The starting design was an 82-residue helical minibinder modelled against flagellar protein FlbD from Micrococcaceae, whose sequence here may represent a single domain. Nothing was measured in the laboratory: every structure was predicted, and each effect was judged from a computed assessment of the interface.

Target sequence: MIVVTTLNGRPAAVNAELVERIHENPDTTLVLVDGKRLVVRESMAEVIALVDQAKARVLRLAAHSPEGSLPEDSSPKDCSLPEPHSGERAPGEPDPTASDAEKIGR

Starting design: PLKYFKNLSSEIYYFFKELAKIAGLEGASSIEELLRIFIKNAKNPERTFDIISKAIYGEEYEKYKEVIEEARKILKAVMKNQ

Predicted structure:
């Protein structure tokens, strides 16, 4: 669900999965899969951002939930091997655990 | 809901009721209030009015063109008083 603002300034919740198209001329109109339409104050870019944020929130909750077994199953993106700790961006830094460091007998 | 705006036909009342749904203005107490909010907040009220009119009637747009034109006159009258 995302919350948009109707022309009278009031919030309306819209199921993001039901938004089929967005038109901006220059007023933004959401076209729902059942053919209904809603004019909103947000720009098209703002609505897209709302949809993205809502999806990110759902993915974060799913990654946190213990029972949600595998969401879409094993995202491969993970390649399953993080060898990457390389998040690559990091790297270079020491933390390896540095954290790491201590890890071990240290 | 929309209020009476002087002896409007049921077709005009239906039109503005549908416009209120699409524009998210169903709380307005009259057609005039509905249109003042619409005009104040739409970036292009006349273009958005036309887009909504086509959405309401779809392929039957030409069949209801007299209703749409009368509603457009009402919109323009409110715009002049803004």

The binder lay across several strands of the target and their neighbouring loops. From helix 1, I22 rested against target R37 and formed a main-chain hydrogen bond with target V39. The backbone of binder G24 bonded to target T6 and N8, while binder L25, I37, F38 and N41 gathered around target L7 and N8. Binder N41 also hydrogen-bonded to the backbone of target L7 and to target R41.

In the loop after helix 2, binder K43 and N44 lay against target P26 and bonded to target D27 through their backbones. Helix 3 completed the interface, with binder T48 hydrogen-bonded to target D27, R47 and I51 against target N25, I52 against target V39, and A55 against target R37.

## Variant 1: K6R/N44H

The paired substitutions K6R/N44H were predicted to improve binding over the starting design. Binder position 6 had no stable contact with the target as either lysine or arginine. In the loop before helix 3, H44 did what asparagine had done, resting on target P26 and bonding to target D27 through its backbone. An imidazole ring might sit well against proline, but the contacts did not explain the gain, and neither substitution was tested alone. This variant became the working design.

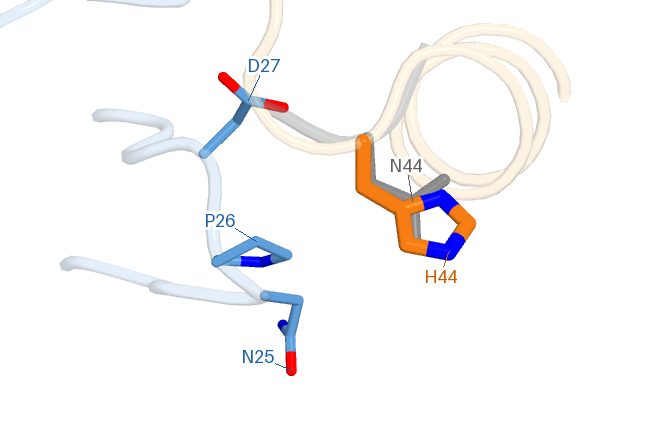
Binder substitution N44H near target N25, P26 and D27, with the old side chain in gray, the new one in orange and target residues in blue. The close-ups each come from a single predicted structure, whose polar contacts are dashed; a bond that most other predictions lack is treated as absent in the text.

## Variant 2: L25I/T48P

With L25I/T48P, the modelled interface deteriorated sharply, and no reliable pose was obtained. Binder L25 had covered target L7 and N8, while T48 in helix 3 had hydrogen-bonded to target D27 and touched target V39. Proline lacks a hydroxyl group and tends to disrupt helices, and isoleucine branches closer to the backbone than leucine does. Either change could have been responsible, and both were discarded.

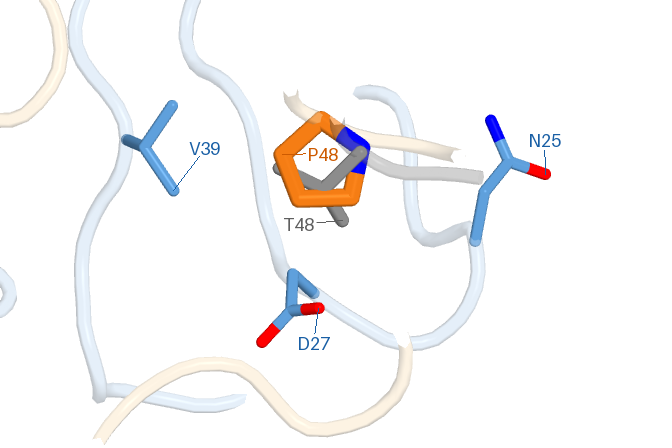
Binder substitution T48P with target N25, D27 and V39.

## Variant 3: A42L

A42L left predicted binding essentially unchanged. Alanine at this binder loop position had only grazed target L7 and D27, whereas leucine packed against both. Elsewhere, the main-chain bond from binder A23 to target L7 disappeared, as did the packing of binder F38 on target L7 and of binder K43 on target D27. The gains and losses may have cancelled, and A42 was retained.

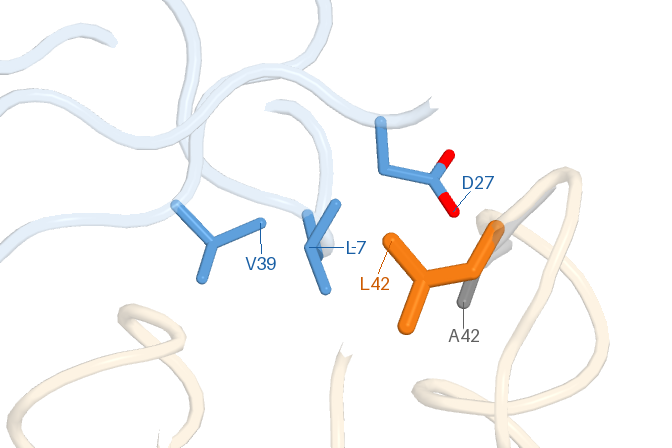
Binder substitution A42L with target L7, D27 and V39.

## Variant 4: I51Y

The I51Y variant was predicted to bind better than the working design. Isoleucine in helix 3 had touched target N25 in a loop. Tyrosine instead reached the strand residues H23, T29 and R37 of the target and hydrogen-bonded to R37. A flat ring ending in a hydroxyl probably suited this fairly polar surface by offering both packing and a bonding partner.

Binder R47 also gained a hydrogen bond to target N25, although binder A23 lost its main-chain bond to target L7 and binder T48 lost contact with target V39. Y51 was carried forward.

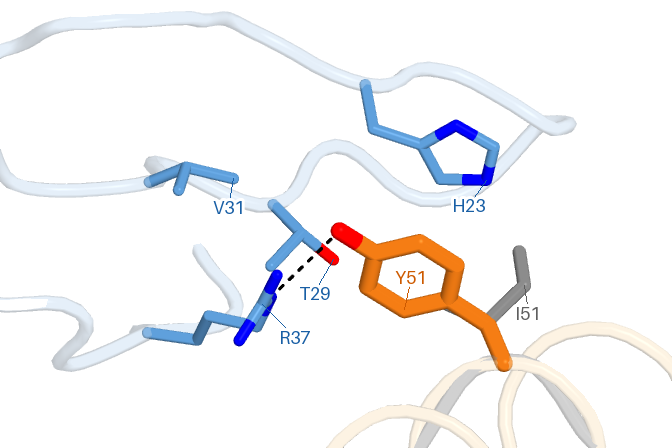
Binder substitution I51Y with target H23, T29, V31 and R37, the old binder being superimposed on the new pose.

## Variant 5: K43N

K43N was expected to reduce affinity substantially. The binder's loop lysine had lain along target P26 and D27. Asparagine preserved the backbone bond and packing with D27 and even added a hydrogen bond to it, but no longer packed on P26. The bond between binder R47 and target N25 was also lost. Weaker coverage of this target loop may have contributed, and the extra hydrogen bond evidently did not compensate. The working design kept K43.

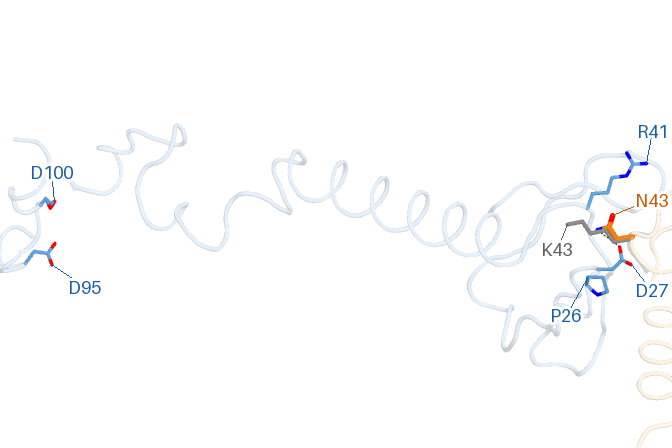
Binder substitution K43N with target P26, D27, R41, D95 and D100.

## Variant 6: T48H

Placing histidine at binder position 48 (T48H) was predicted to impair binding severely. Threonine had packed against target D27 and hydrogen-bonded to it, whereas the variant could not be placed on the target with confidence. Together with the earlier proline-containing variant, this suggested that helix 3 needed a small hydrogen-bonding side chain here, with little room for a ring. T48 stayed.

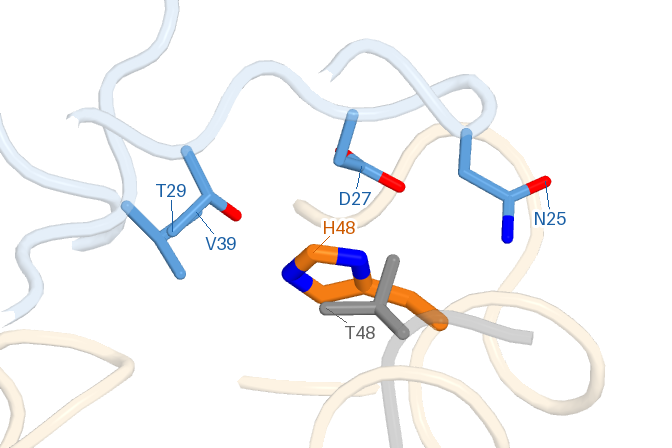
Binder substitution T48H with target N25, D27, T29 and V39.

## Variant 7: K43Y

K43Y was far inferior to the working design by the computed score. Like lysine, the binder's tyrosine packed on target P26 and D27 and maintained the backbone bond to D27. The contacts therefore gave no explanation for the drop, and showed that reaching P26 was not sufficient at this position. The substitution was not adopted.

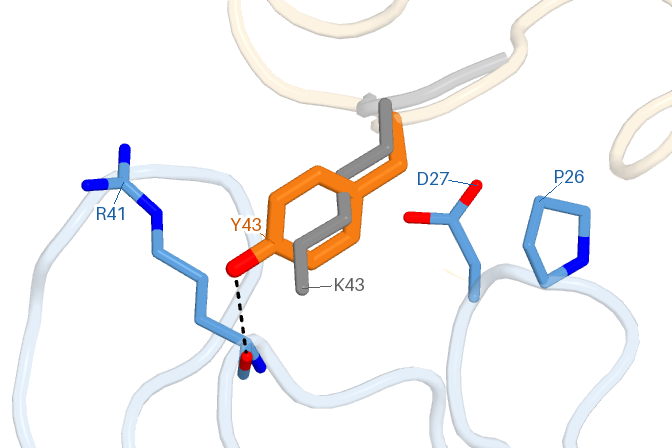
Binder substitution K43Y with target P26, D27 and R41, shown with the old binder overlaid on the new pose.

## Variant 8: N41M

The modelled interface deteriorated with N41M. Asparagine in binder helix 2 had formed hydrogen bonds to the backbone of target L7 and to target R41. Methionine packed against both residues but made neither bond. An amide can donate and accept hydrogen bonds, and nonpolar contact was apparently a poor replacement beside a backbone group and an arginine. Binder N41 was retained.

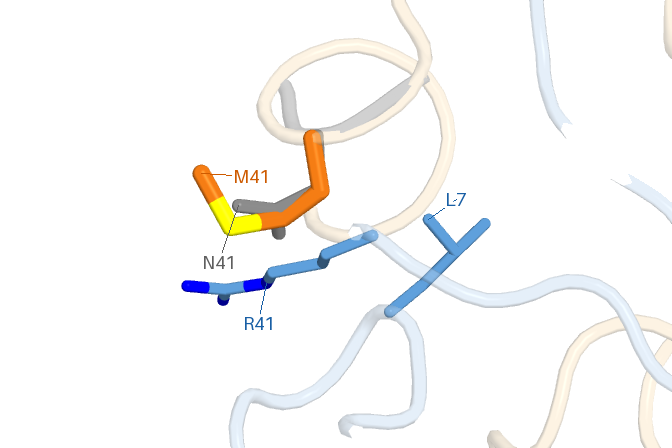
Binder substitution N41M with target L7 and R41.

## Variant 9: A23L

A23L was expected to enhance affinity. Alanine at the end of binder helix 1 had made only marginal contact with target T6, L7 and V39, whereas leucine packed against V39. The larger aliphatic side chain probably covered an underused hydrophobic spot on the strand, next to the main-chain bond made by binder I22. L23 joined R6, H44 and Y51 in the working design.

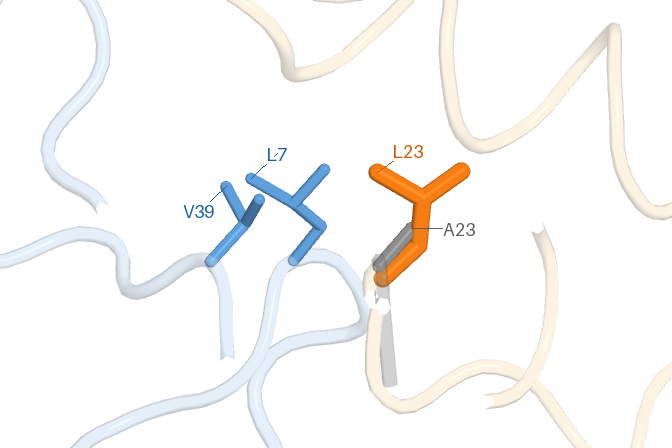
Binder substitution A23L with target L7 and V39.

## Variant 10: K21R

Predicted binding was about the same after K21R. Both lysine and arginine at this helix 1 position only skirted target R37 and L38. The exchange preserved the positive charge and created no firm contact, consistent with a peripheral role. The working design was unchanged.

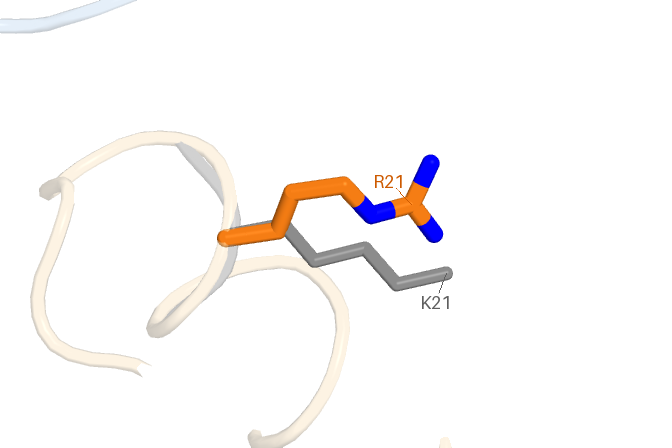
Binder substitution K21R, with no target residue near enough to be drawn.

## Variant 11: I22V/A55E

The double variant I22V/A55E was predicted to bind worse. Binder V22 preserved isoleucine's packing on target R37 and its main-chain bond to target V39. In helix 3, E55 packed on target R37 as alanine had, and added a salt bridge to it. However, the pose shifted, and binder Y51 lost both its hydrogen bond and its packing with that arginine.

The glutamate may have competed with Y51 for target R37, or the smaller valine may have let the binder settle differently. The two effects could not be separated, and neither substitution was kept.

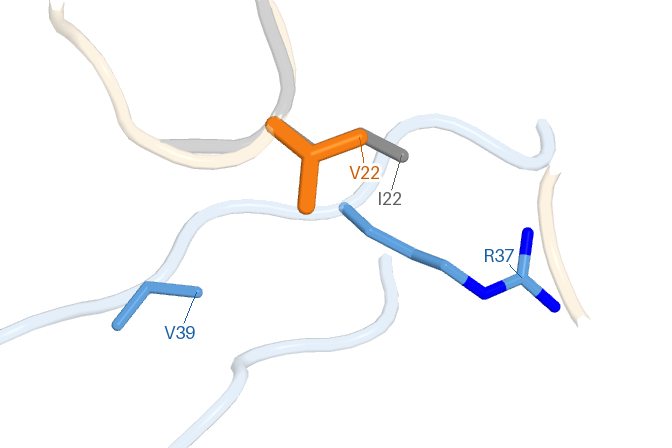
Binder substitution I22V with target R37 and V39, with the old binder superimposed on the new pose.

## Variant 12: A55Y

On its own, A55Y was predicted to impair binding. Tyrosine in binder helix 3 rested on target R37, as alanine had, and gained no further partner. The contacts did not reveal the cause, although extra bulk may have been hard to accommodate around an arginine already flanked by binder I22 and Y51. A55 remained in place.

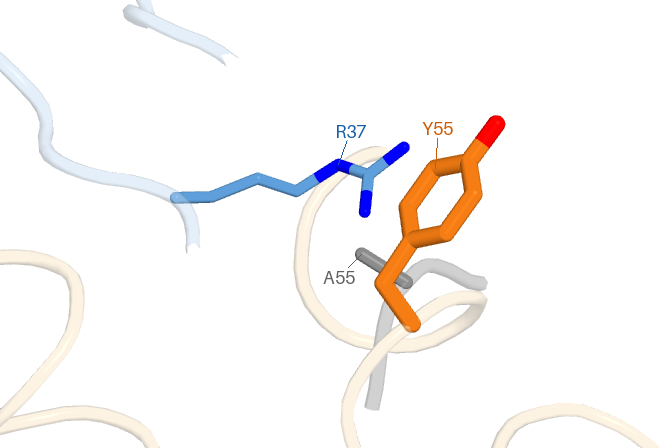
Binder substitution A55Y with target R37.

## Variant 13: Y51W

Y51W was inferior to the working design by the computed score. The binder's tryptophan retained packing on target H23, T29 and R37 and extended it to V31, but the hydrogen bond to R37 was lost. Tryptophan has no hydroxyl to accept a bond from arginine, which suggested that tyrosine's polar tip mattered more than a wider aromatic surface. Y51 was retained.

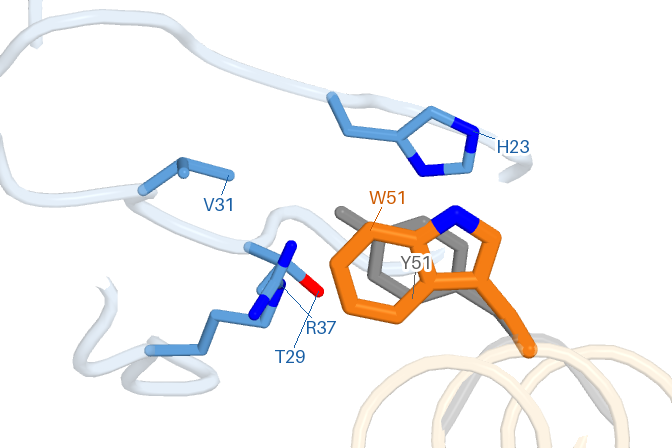
Binder substitution Y51W with target H23, T29, V31 and R37.

## Variant 14: K43I

K43I had no appreciable effect on predicted binding. Isoleucine reproduced the binder lysine's packing on target P26 and D27 and its backbone bond to D27. A positive charge thus appeared unnecessary, despite the nearby aspartate. Across the residues tried here, an aliphatic surface, which lysine's stem also provides, seemed to suit the site better than a short amide or an aromatic ring. With no gain, K43 was kept.

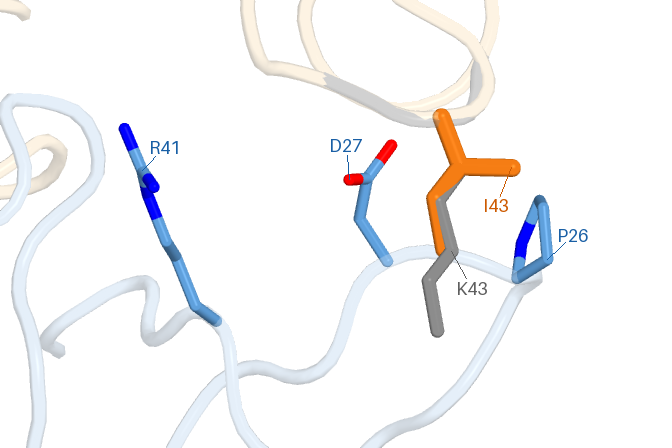
Binder substitution K43I with target P26, D27 and R41.

## Variant 15: N81Q

The modelled interface was neither clearly better nor worse with N81Q. This position in binder helix 4 had no persistent target contact before or after the change, so little effect would be expected from lengthening its amide side chain. The substitution was not carried forward.

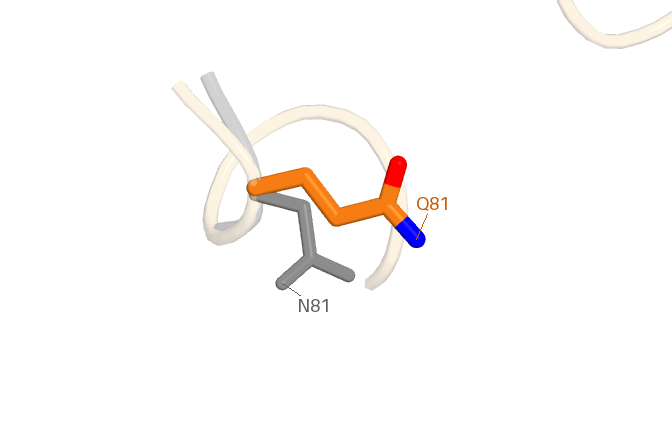
Binder substitution N81Q, which had no target residue close enough to show.

## Variant 16: R47Q/Y51W

Combining R47Q with Y51W was expected to reduce affinity greatly. Binder R47 had packed on target N25 and hydrogen-bonded to it, whereas the shorter glutamine only brushed target N25 and P26. Binder W51 lay on target H23, T29 and R37, again without the bond to R37. Because Y51W alone had caused a smaller decline, R47Q probably added to the loss, at least in this background. Both substitutions were discarded.

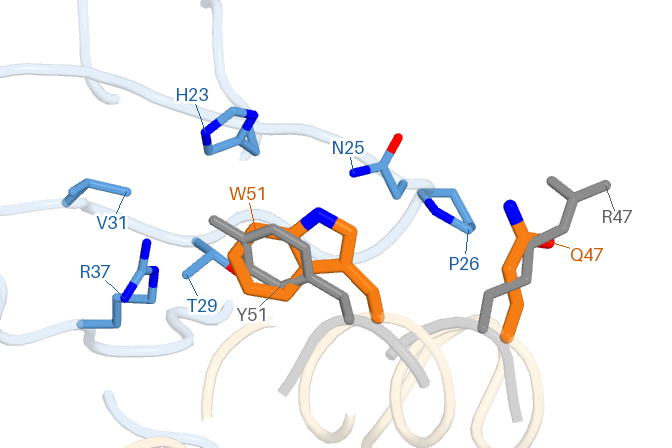
Binder substitutions R47Q/Y51W with target H23, N25, P26, T29, V31 and R37.

## Variant 17: I22L

The I22L variant was predicted to bind much worse. Leucine in binder helix 1 preserved the packing on target R37 and the main-chain bond to target V39, and binder T48 and I52 even gained contact with V39. These contacts did not account for the decline. The exact shape of isoleucine may have mattered for seating the helix against the strand, and I22 was retained.

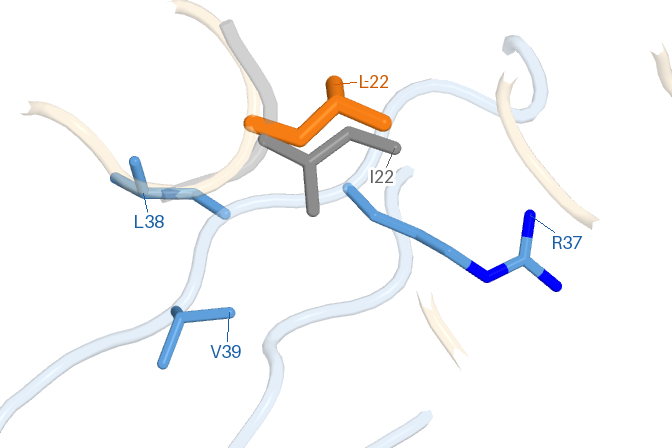
Binder substitution I22L with target R37, L38 and V39.

## Final design and the target's preferences

The best design overall was variant 9, carrying K6R/A23L/N44H/I51Y. It was predicted to bind far better than the starting design, and its interface was modelled with confidence.

Final design: PLKYFRNLSSEIYYFFKELAKILGLEGASSIEELLRIFIKNAKHPERTFDYISKAIYGEEYEKYKEVIEEARKILKAVMKNQ

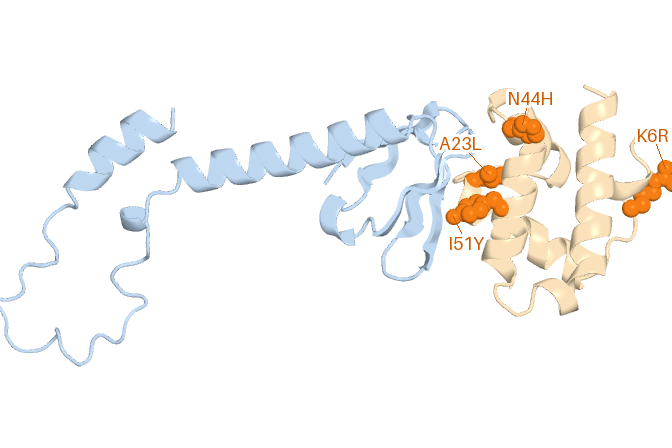
The final complex, with the target in pale blue, the binder in pale orange and side chains differing from the starting design as orange spheres.

Along the target's strands, the predictions favored isoleucine at binder position 22, packed on target R37 and bonded through its backbone to target V39, with leucine at 23 covering V39. They favored tyrosine at binder position 51, lying across target H23 and T29 and hydrogen-bonding to R37, and a small alanine nearby at 55.

At the target's loops, the predictions favored hydrogen-bonding side chains: binder N41 for the target L7 backbone and R41, binder R47 for target N25, and the compact binder T48 for target D27. Binder positions 43 and 44 held target P26 and D27 through packing and backbone bonds. Lysine or isoleucine served at 43, while histidine at 44 was supported only in combination with K6R. Binder L25 and I37 supplied aliphatic packing on the target's L7–N8 loop, although neither was varied alone.

The predictions disfavored leucine at binder position 22, asparagine or tyrosine at 43, histidine and probably proline at 48, and added bulk at 55. They also disfavored trading the hydrogen bonds of binder N41 or Y51 for more packing, and a new hydrogen bond or salt bridge brought no benefit in variants that lost established contacts.